Student: What is the target?

Tutor: It is the STAS domain of a sulfate transporter/antisigma-factor antagonist protein from Saccharophagus degradans.

Student: Here are the target and our 89-residue minibinder.

Target: MELSTAQSGVYTLTLDEKFDFNHVGTFRTTYEKIDPKGLSKIIINFRNTRYMDSSALGMLLNLHNTLGGGSVRIELSGANEKISKILKISRFDTKFTIN

Starting binder: FSYLSDKTIKEILKALYDLRDDKKYKKSISSIVDKLEKLVTGGPTEEDMIELFVELFELFADMMENGVDSERVKRLARATNRVLRRLID

Computed backbone of the complex, before any changes:
Amino acid sequence: MELSTAQSGVYTLTLDEKFDFNHVGTFRTTYEKIDPKGLSKIIINFRNTRYMDSSALGMLLNLHNTLGGGSVRIELSGANEKISKILKISRFDTKFTIN
Amino acid sequence: FSYLSDKTIKEILKALYDLRDDKKYKKSISSIVDKLEKLVTGGPTEEDMIELFVELFELFADMMENGVDSERVKRLARATNRVLRRLID
Repeated sequence: MELSTAQSGVYTLTLDEKFDFNHVGTFRTTYEKIDPKGLSKIIINFRNTRYMDSSALGMLLNLHNTLGGGSVRIELSGANEKISKILKISRFDTKFTIN
Repeated sequence: FSYLSDKTIKEILKALYDLRDDKKYKKSISSIVDKLEKLVTGGPTEEDMIELFVELFELFADMMENGVDSERVKRLARATNRVLRRLID
């Protein structure tokens, strides 16, 4: 997975083909690189992701609890139909913006 | 009622029982076990089960980050994922 920024305060975290139990440590260390000073948006990009499990939902909730306070908005983008269904069933649209 | 397989729920309960001796998480695990047992016997709605599984997702993600026994936590994650797959199918 890869962390990038195109403008100040906006970070994109692009996931790989699988986002599952094996990625707990990597996901945490990746988003810990985000500078909280001036942070306004985090985009989690699912464009390459084909598979997500229940552990991935917990990892997203941990991200929200760590960095999602105040005016910081976390966006989940590029999810395919199956992954979008998982996010919707789990009511993630109450905590995240889903595009 | 067949949407919530008794076998799958029993797998989750067994995995939770295996983790219940962890001193840090004992209270949280016991609370989820109690809720799950009541929901199974009371004929739970889909909404009740989703709310409980969100709590469960948060719990085992926290356990994974705090270095709880990875094999026992993996069993819980796998059992929980089987329920998630059934909800989306």

Where do they meet?

Tutor: The binder's third and fourth helices lie across the target's helical stretch from S54 to N62. Around it are target F21, V24 and R28, the loop from Y51 to D53, and a patch including I86, I89 and R91. All structures and outcomes here are computed, with each substitution's effect inferred from a predicted complex rather than measured. Each trial is built on the best design so far, the baseline, and compared with it.

Student: What's the likely effect of N81->K?

Tutor: Likely a large loss in binding. Binder N81, on helix 4, hydrogen-bonds to target Y51, packs against D53 and makes backbone hydrogen bonds with S54. With lysine, no reliable bound arrangement emerges. Presumably its long, positive side chain cannot replace a short group that accepts hydrogen bonds at close range.

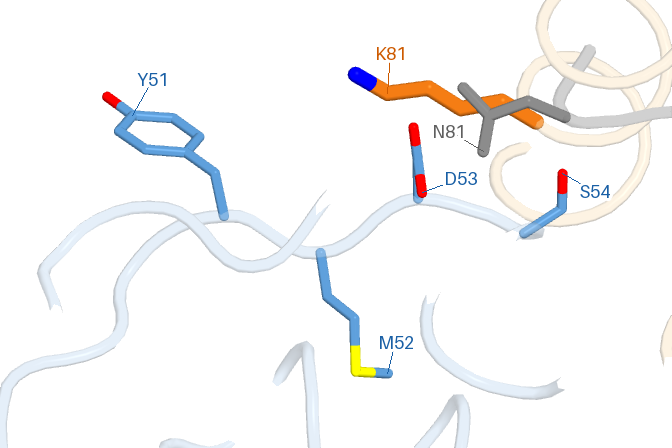
N81->K near target Y51, M52, D53 and S54, with the old side chain gray, the new one orange and target residues blue. Only one of the repeated predictions is pictured each time, with dashes for its possible hydrogen bonds; the description keeps to bonds found in a majority of the models.

Student: Do E51->W, E65->D and N81->K together tend to improve or spoil binding?

Tutor: They are predicted to spoil it badly. Binder E51 has no steady target contact, while E65 lies against target R28 and hydrogen-bonds to N62. The altered binder again finds no dependable placement. N81->K is enough to cause that alone, so we learn little about the other two.

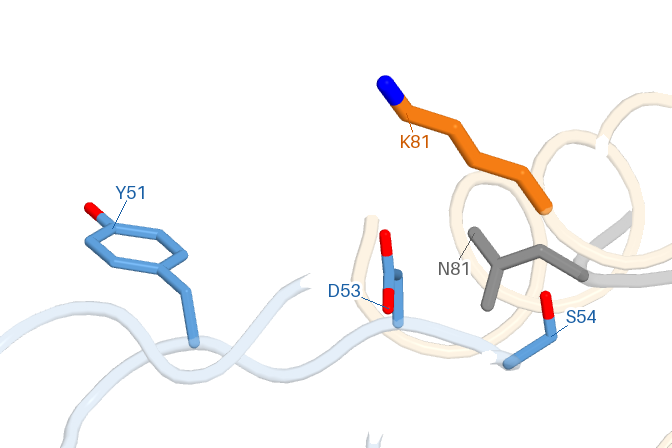
N81->K with target Y51, D53 and S54.

Student: How would E58->D change the binder's engagement with the target?

Tutor: It is predicted to weaken engagement. Binder E58, on helix 3, rests on target L61, which the shorter aspartate only grazes. Glutamate's extra methylene probably supplies some nonpolar contact. Other contacts shift both ways, with binder N81 and R85 each losing a backbone hydrogen bond.

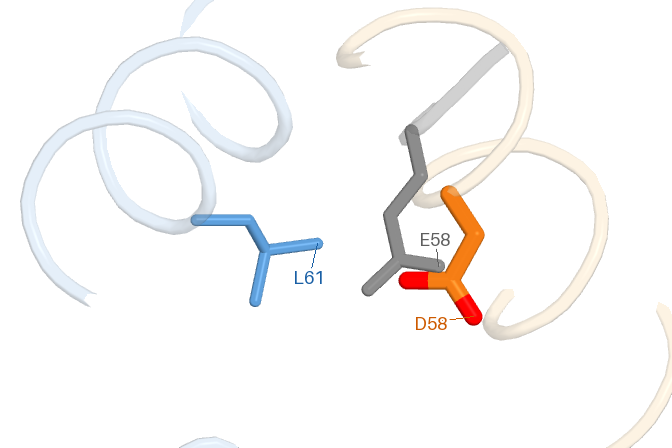
E58->D beside target L61.

Student: Is the combination of K74->H, T80->L and N81->L bad news for binding?

Tutor: Yes, very bad news in the prediction. Binder K74 lies against target F21, T80 brushes S54, and N81 supplies its hydrogen bonds. Afterwards, the complex cannot be modelled with confidence. Leucine's side chain cannot hydrogen-bond, which makes position 81 a suspect, but this trial cannot separate the substitutions.

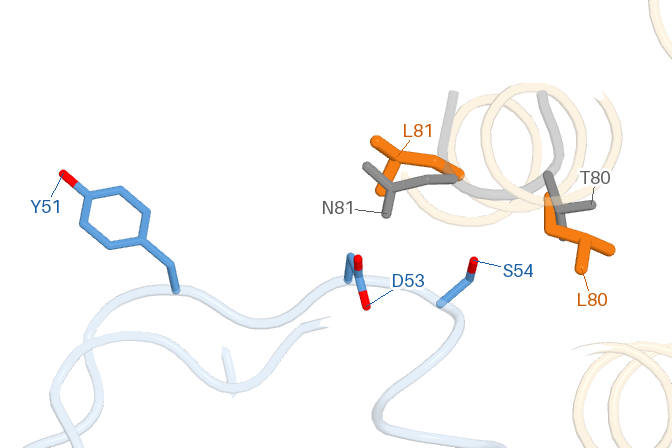
N81->L and T80->L near target Y51, D53 and S54.

Student: Does binding survive F60->L intact?

Tutor: Yes, and predicted binding improves greatly. Binder F60, on helix 3, sits against target S54 and S55, whereas leucine keeps just S55. Meanwhile, binder F53 gains contact with target I89, binder F57 with target S90, and binder A61 with target L61. A plausible reading is that the ring is too bulky opposite these serines, and leucine lets the helix settle. F60->L joins the baseline.

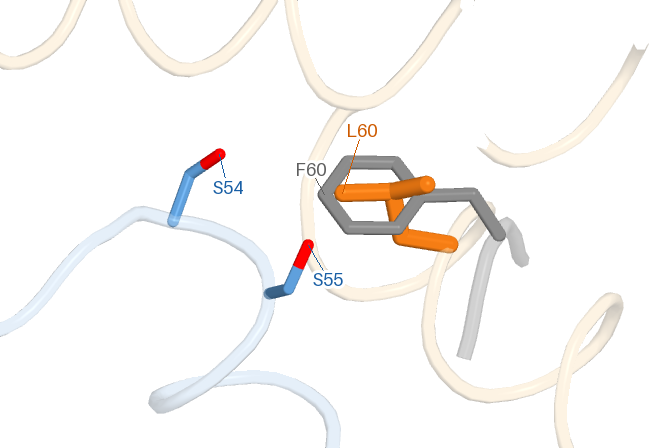
F60->L facing target S54 and S55.

Student: What's the likely effect of L84->F?

Tutor: Likely a large drop in binding. Binder L84, on helix 4, nestles against target D53, S54 and I86, but phenylalanine retains only I86. Binder A77 and N81 also each lose a backbone hydrogen bond to target S54, though N81 gains a different bond to it. The rigid ring seems to fit poorly and disturb its neighbours.

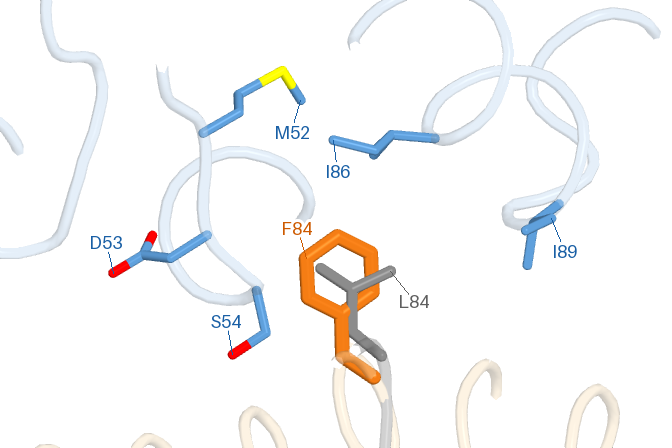
L84->F among target M52, D53, S54, I86 and I89.

Student: Does N81->D tend to improve or spoil binding?

Tutor: It seems to do neither in the prediction. Aspartate keeps asparagine's backbone hydrogen bonds with target S54 and adds another bond to that serine, while losing the packing against D53. Given the lysine result, a short side chain able to accept hydrogen bonds appears to be what matters. The baseline keeps N81.

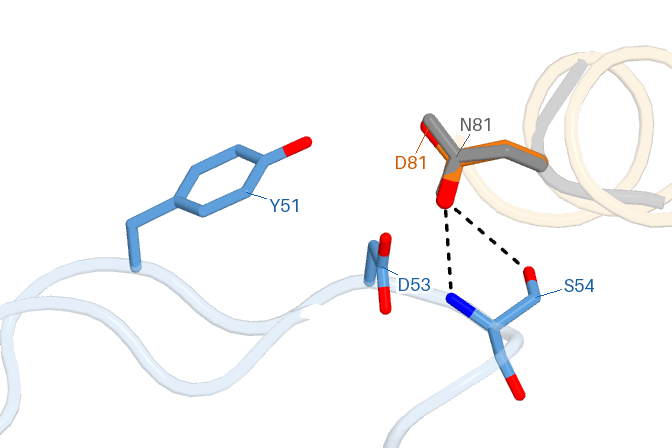
N81->D alongside target Y51, D53 and S54.

Student: How would L60->Q, M64->I and T80->M change engagement?

Tutor: They sharply weaken the modelled engagement. Binder Q60 keeps leucine's contact with target S55 and adds a hydrogen bond. Binder I64 still touches target V24 but loses methionine's contact with G58, and binder M80 lies on target S54 as threonine does. Binder F53 also leaves target I89. Burying a polar glutamine may cost more than its hydrogen bond repays, but no single substitution can be blamed.

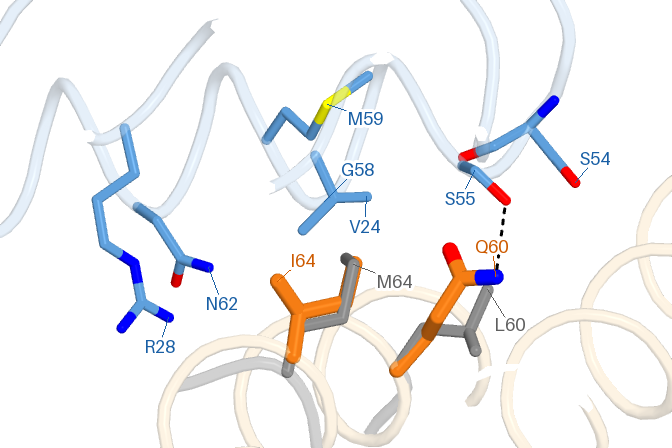
M64->I and L60->Q near target V24, S54, S55 and G58.

Student: Is V73->T bad news for binding?

Tutor: No, it is predicted to be neither good nor bad. Binder V73, on helix 4, touches target F21, and so does threonine. Their similar branched shapes probably explain the tolerance. The baseline keeps valine.

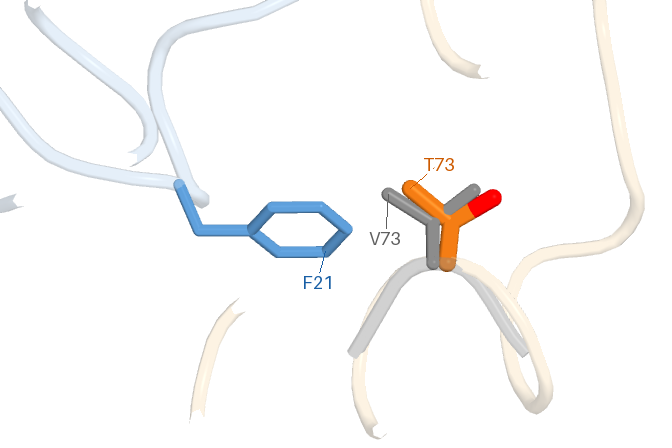
V73->T next to target F21.

Student: Does binding survive E65->D intact?

Tutor: Yes, it is expected to stay intact. In this baseline, binder E65 forms a salt bridge with target R28. Aspartate preserves it and also touches target N62. Arginine's flexibility may let it meet either acid. With no clear gain, E65 stays.

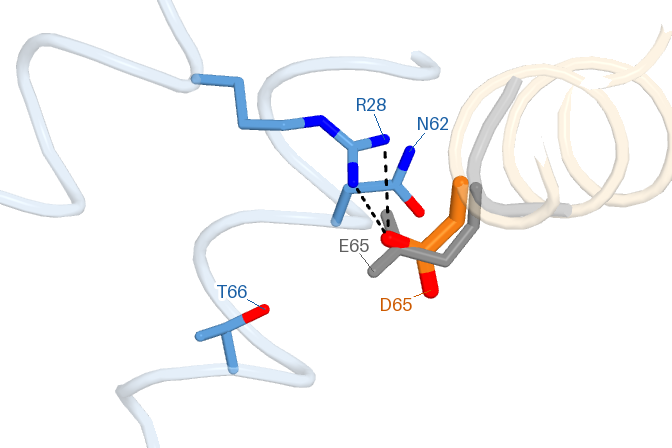
E65->D with target R28, N62 and T66.

Student: What's the likely effect of E65->D, L84->Y and I88->V together?

Tutor: Likely a severe loss in binding. Binder D65 keeps the salt bridge, but Y84 loses target D53 and S54, retaining only I86. Binder I88 packs against target K85 and I86 and makes a backbone hydrogen bond to K85, whereas valine merely skims K85 and I89. E65->D is harmless alone, so suspicion falls on the other two. Tyrosine echoes phenylalanine's poor fit, though the shorter valine may also contribute.

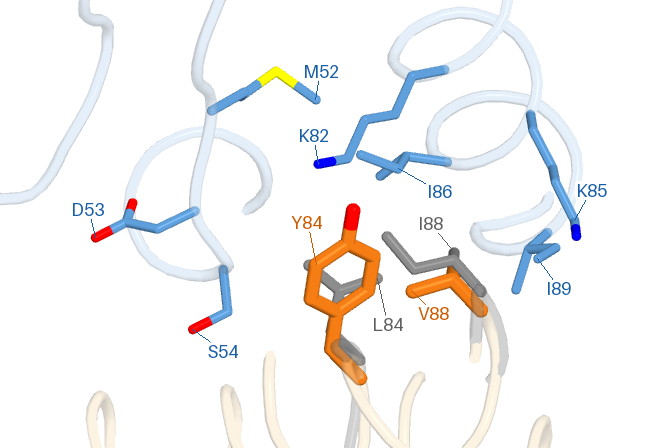
L84->Y and I88->V near target D53, S54, K85, I86 and I89.

Student: Does I50->V tend to improve or spoil binding?

Tutor: Neither, according to the prediction. Binder I50, on helix 3, only lightly touches target I89 and R91. Valine sits more snugly against both, while binder N81 loses contact with target D53. Either branched side chain seems adequate, and I50 stays.

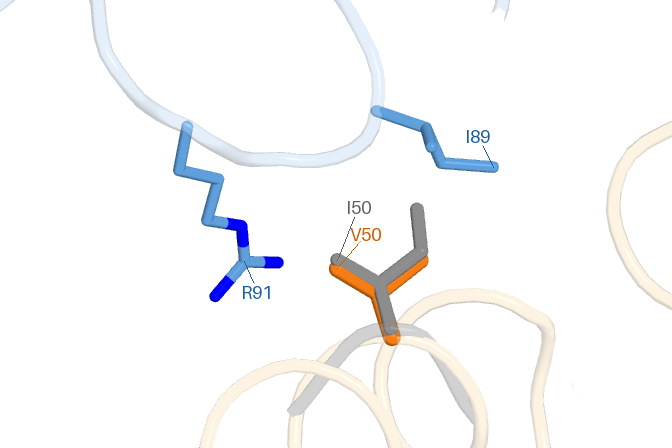
I50->V beside target I89 and R91.

Student: How would E58->D change engagement now that the baseline carries L60?

Tutor: It weakens predicted engagement, this time severely. Aspartate again hardly reaches target L61, which glutamate rests on. Binder F57 also loses target S90, and binder A61 loses target L61 and a backbone hydrogen bond to N62. Two of those contacts arrived with F60->L, so the shorter acid may undo part of that improved seating.

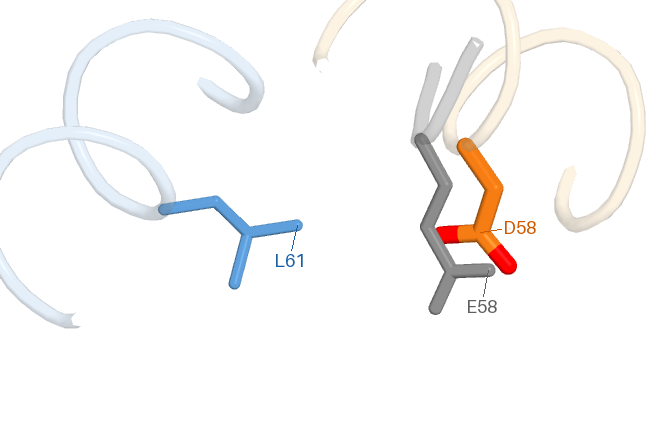
E58->D opposite target L61.

Student: Are F57->V, M64->I and V73->W together bad news for binding?

Tutor: No, they are good news, with a clear predicted gain. Binder F57 touches target L57, S90 and F92, while valine keeps only L57, and binder F53 picks up S90. Binder I64 holds target V24 but gives up G58. Binder W73 spans target F21 and V24, where valine reaches only F21.

The broad tryptophan may cover that hydrophobic patch better, and trimming helix 3 may ease its fit, but none can be credited individually. Binder E58 also loses target L61, so that contact is not essential in every setting. All three substitutions enter the baseline.

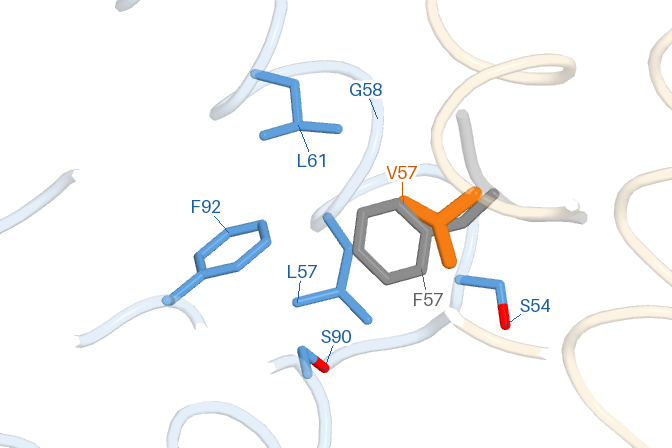
F57->V near target S54, L57, G58, L61, S90 and F92.

Student: Does binding survive K26->R, S70->P and N81->D intact?

Tutor: Yes, predicted binding is essentially unchanged. Binder positions 26, on helix 2, and 70, on helix 4, make no lasting target contact before or after. Binder D81 again trades packing on target D53 for an extra hydrogen bond to S54. None is carried forward.

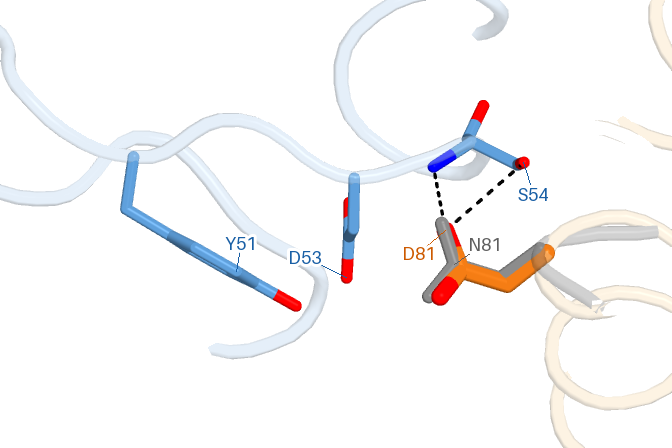
N81->D close to target Y51, D53 and S54.

Student: What's the likely effect of S70->P alone?

Tutor: Likely no real change. Neither serine nor proline makes steady contact with the target. Proline can disrupt a helix, but it appears tolerated at this position. The baseline keeps S70.

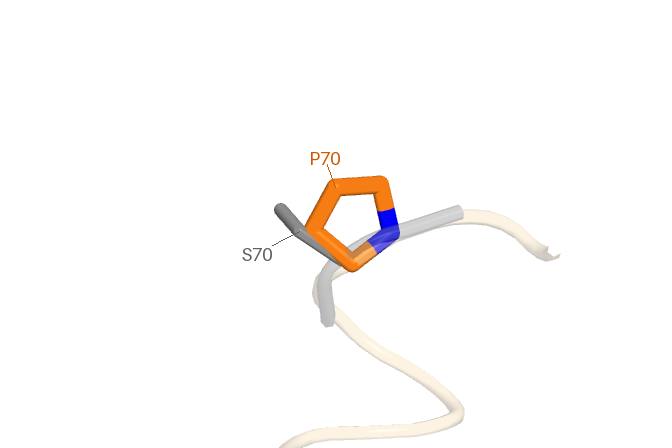
S70->P, with no target residue close enough to be drawn.

Student: Which design comes out best overall?

Tutor: The one carrying F57->V, F60->L, M64->I and V73->W. Its interface is modelled with confidence, and it is predicted to bind far better than the starting design.

Final binder: FSYLSDKTIKEILKALYDLRDDKKYKKSISSIVDKLEKLVTGGPTEEDMIELFVELVELLADMIENGVDSERWKRLARATNRVLRRLID

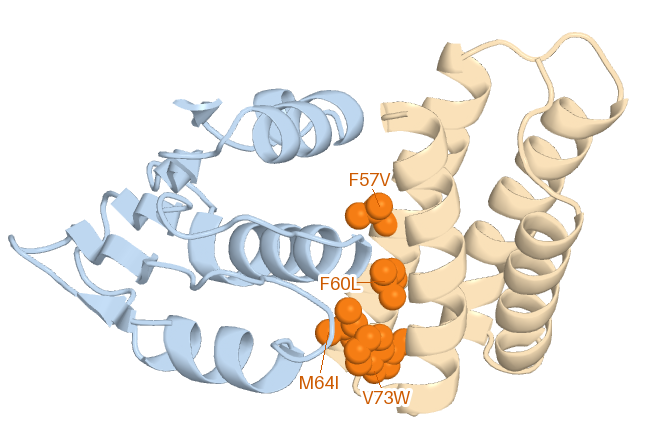
The whole final complex, with the target pale blue, the binder pale orange and the side chains that differ from the start as orange spheres.

Student: So what does this target want from a binder?

Tutor: The predictions favor modestly sized nonpolar side chains along helix 3. Binder L60 suits the surface at target S54 and S55 better than phenylalanine, and binder A61 lies against target G58 and L61. Binder V57 on target L57, with I64 and W73 on the target's F21 and V24 patch, is favored as a set.

On helix 4, they favor asparagine or aspartate at binder position 81, hydrogen-bonding to target S54. Binder L84 and I88 pack against target I86, and L87 against target I89. At the edges, either acid at binder position 65 pairs with target R28, and binder E47 pairs with target R91, though that pairing goes untested.

The predictions argue against lysine at binder position 81, an aromatic ring at 84, and shortening E58 to aspartate. Leucine at 81, glutamine at 60 and valine at 88 appear only in combinations that fare poorly, so their individual effects remain uncertain.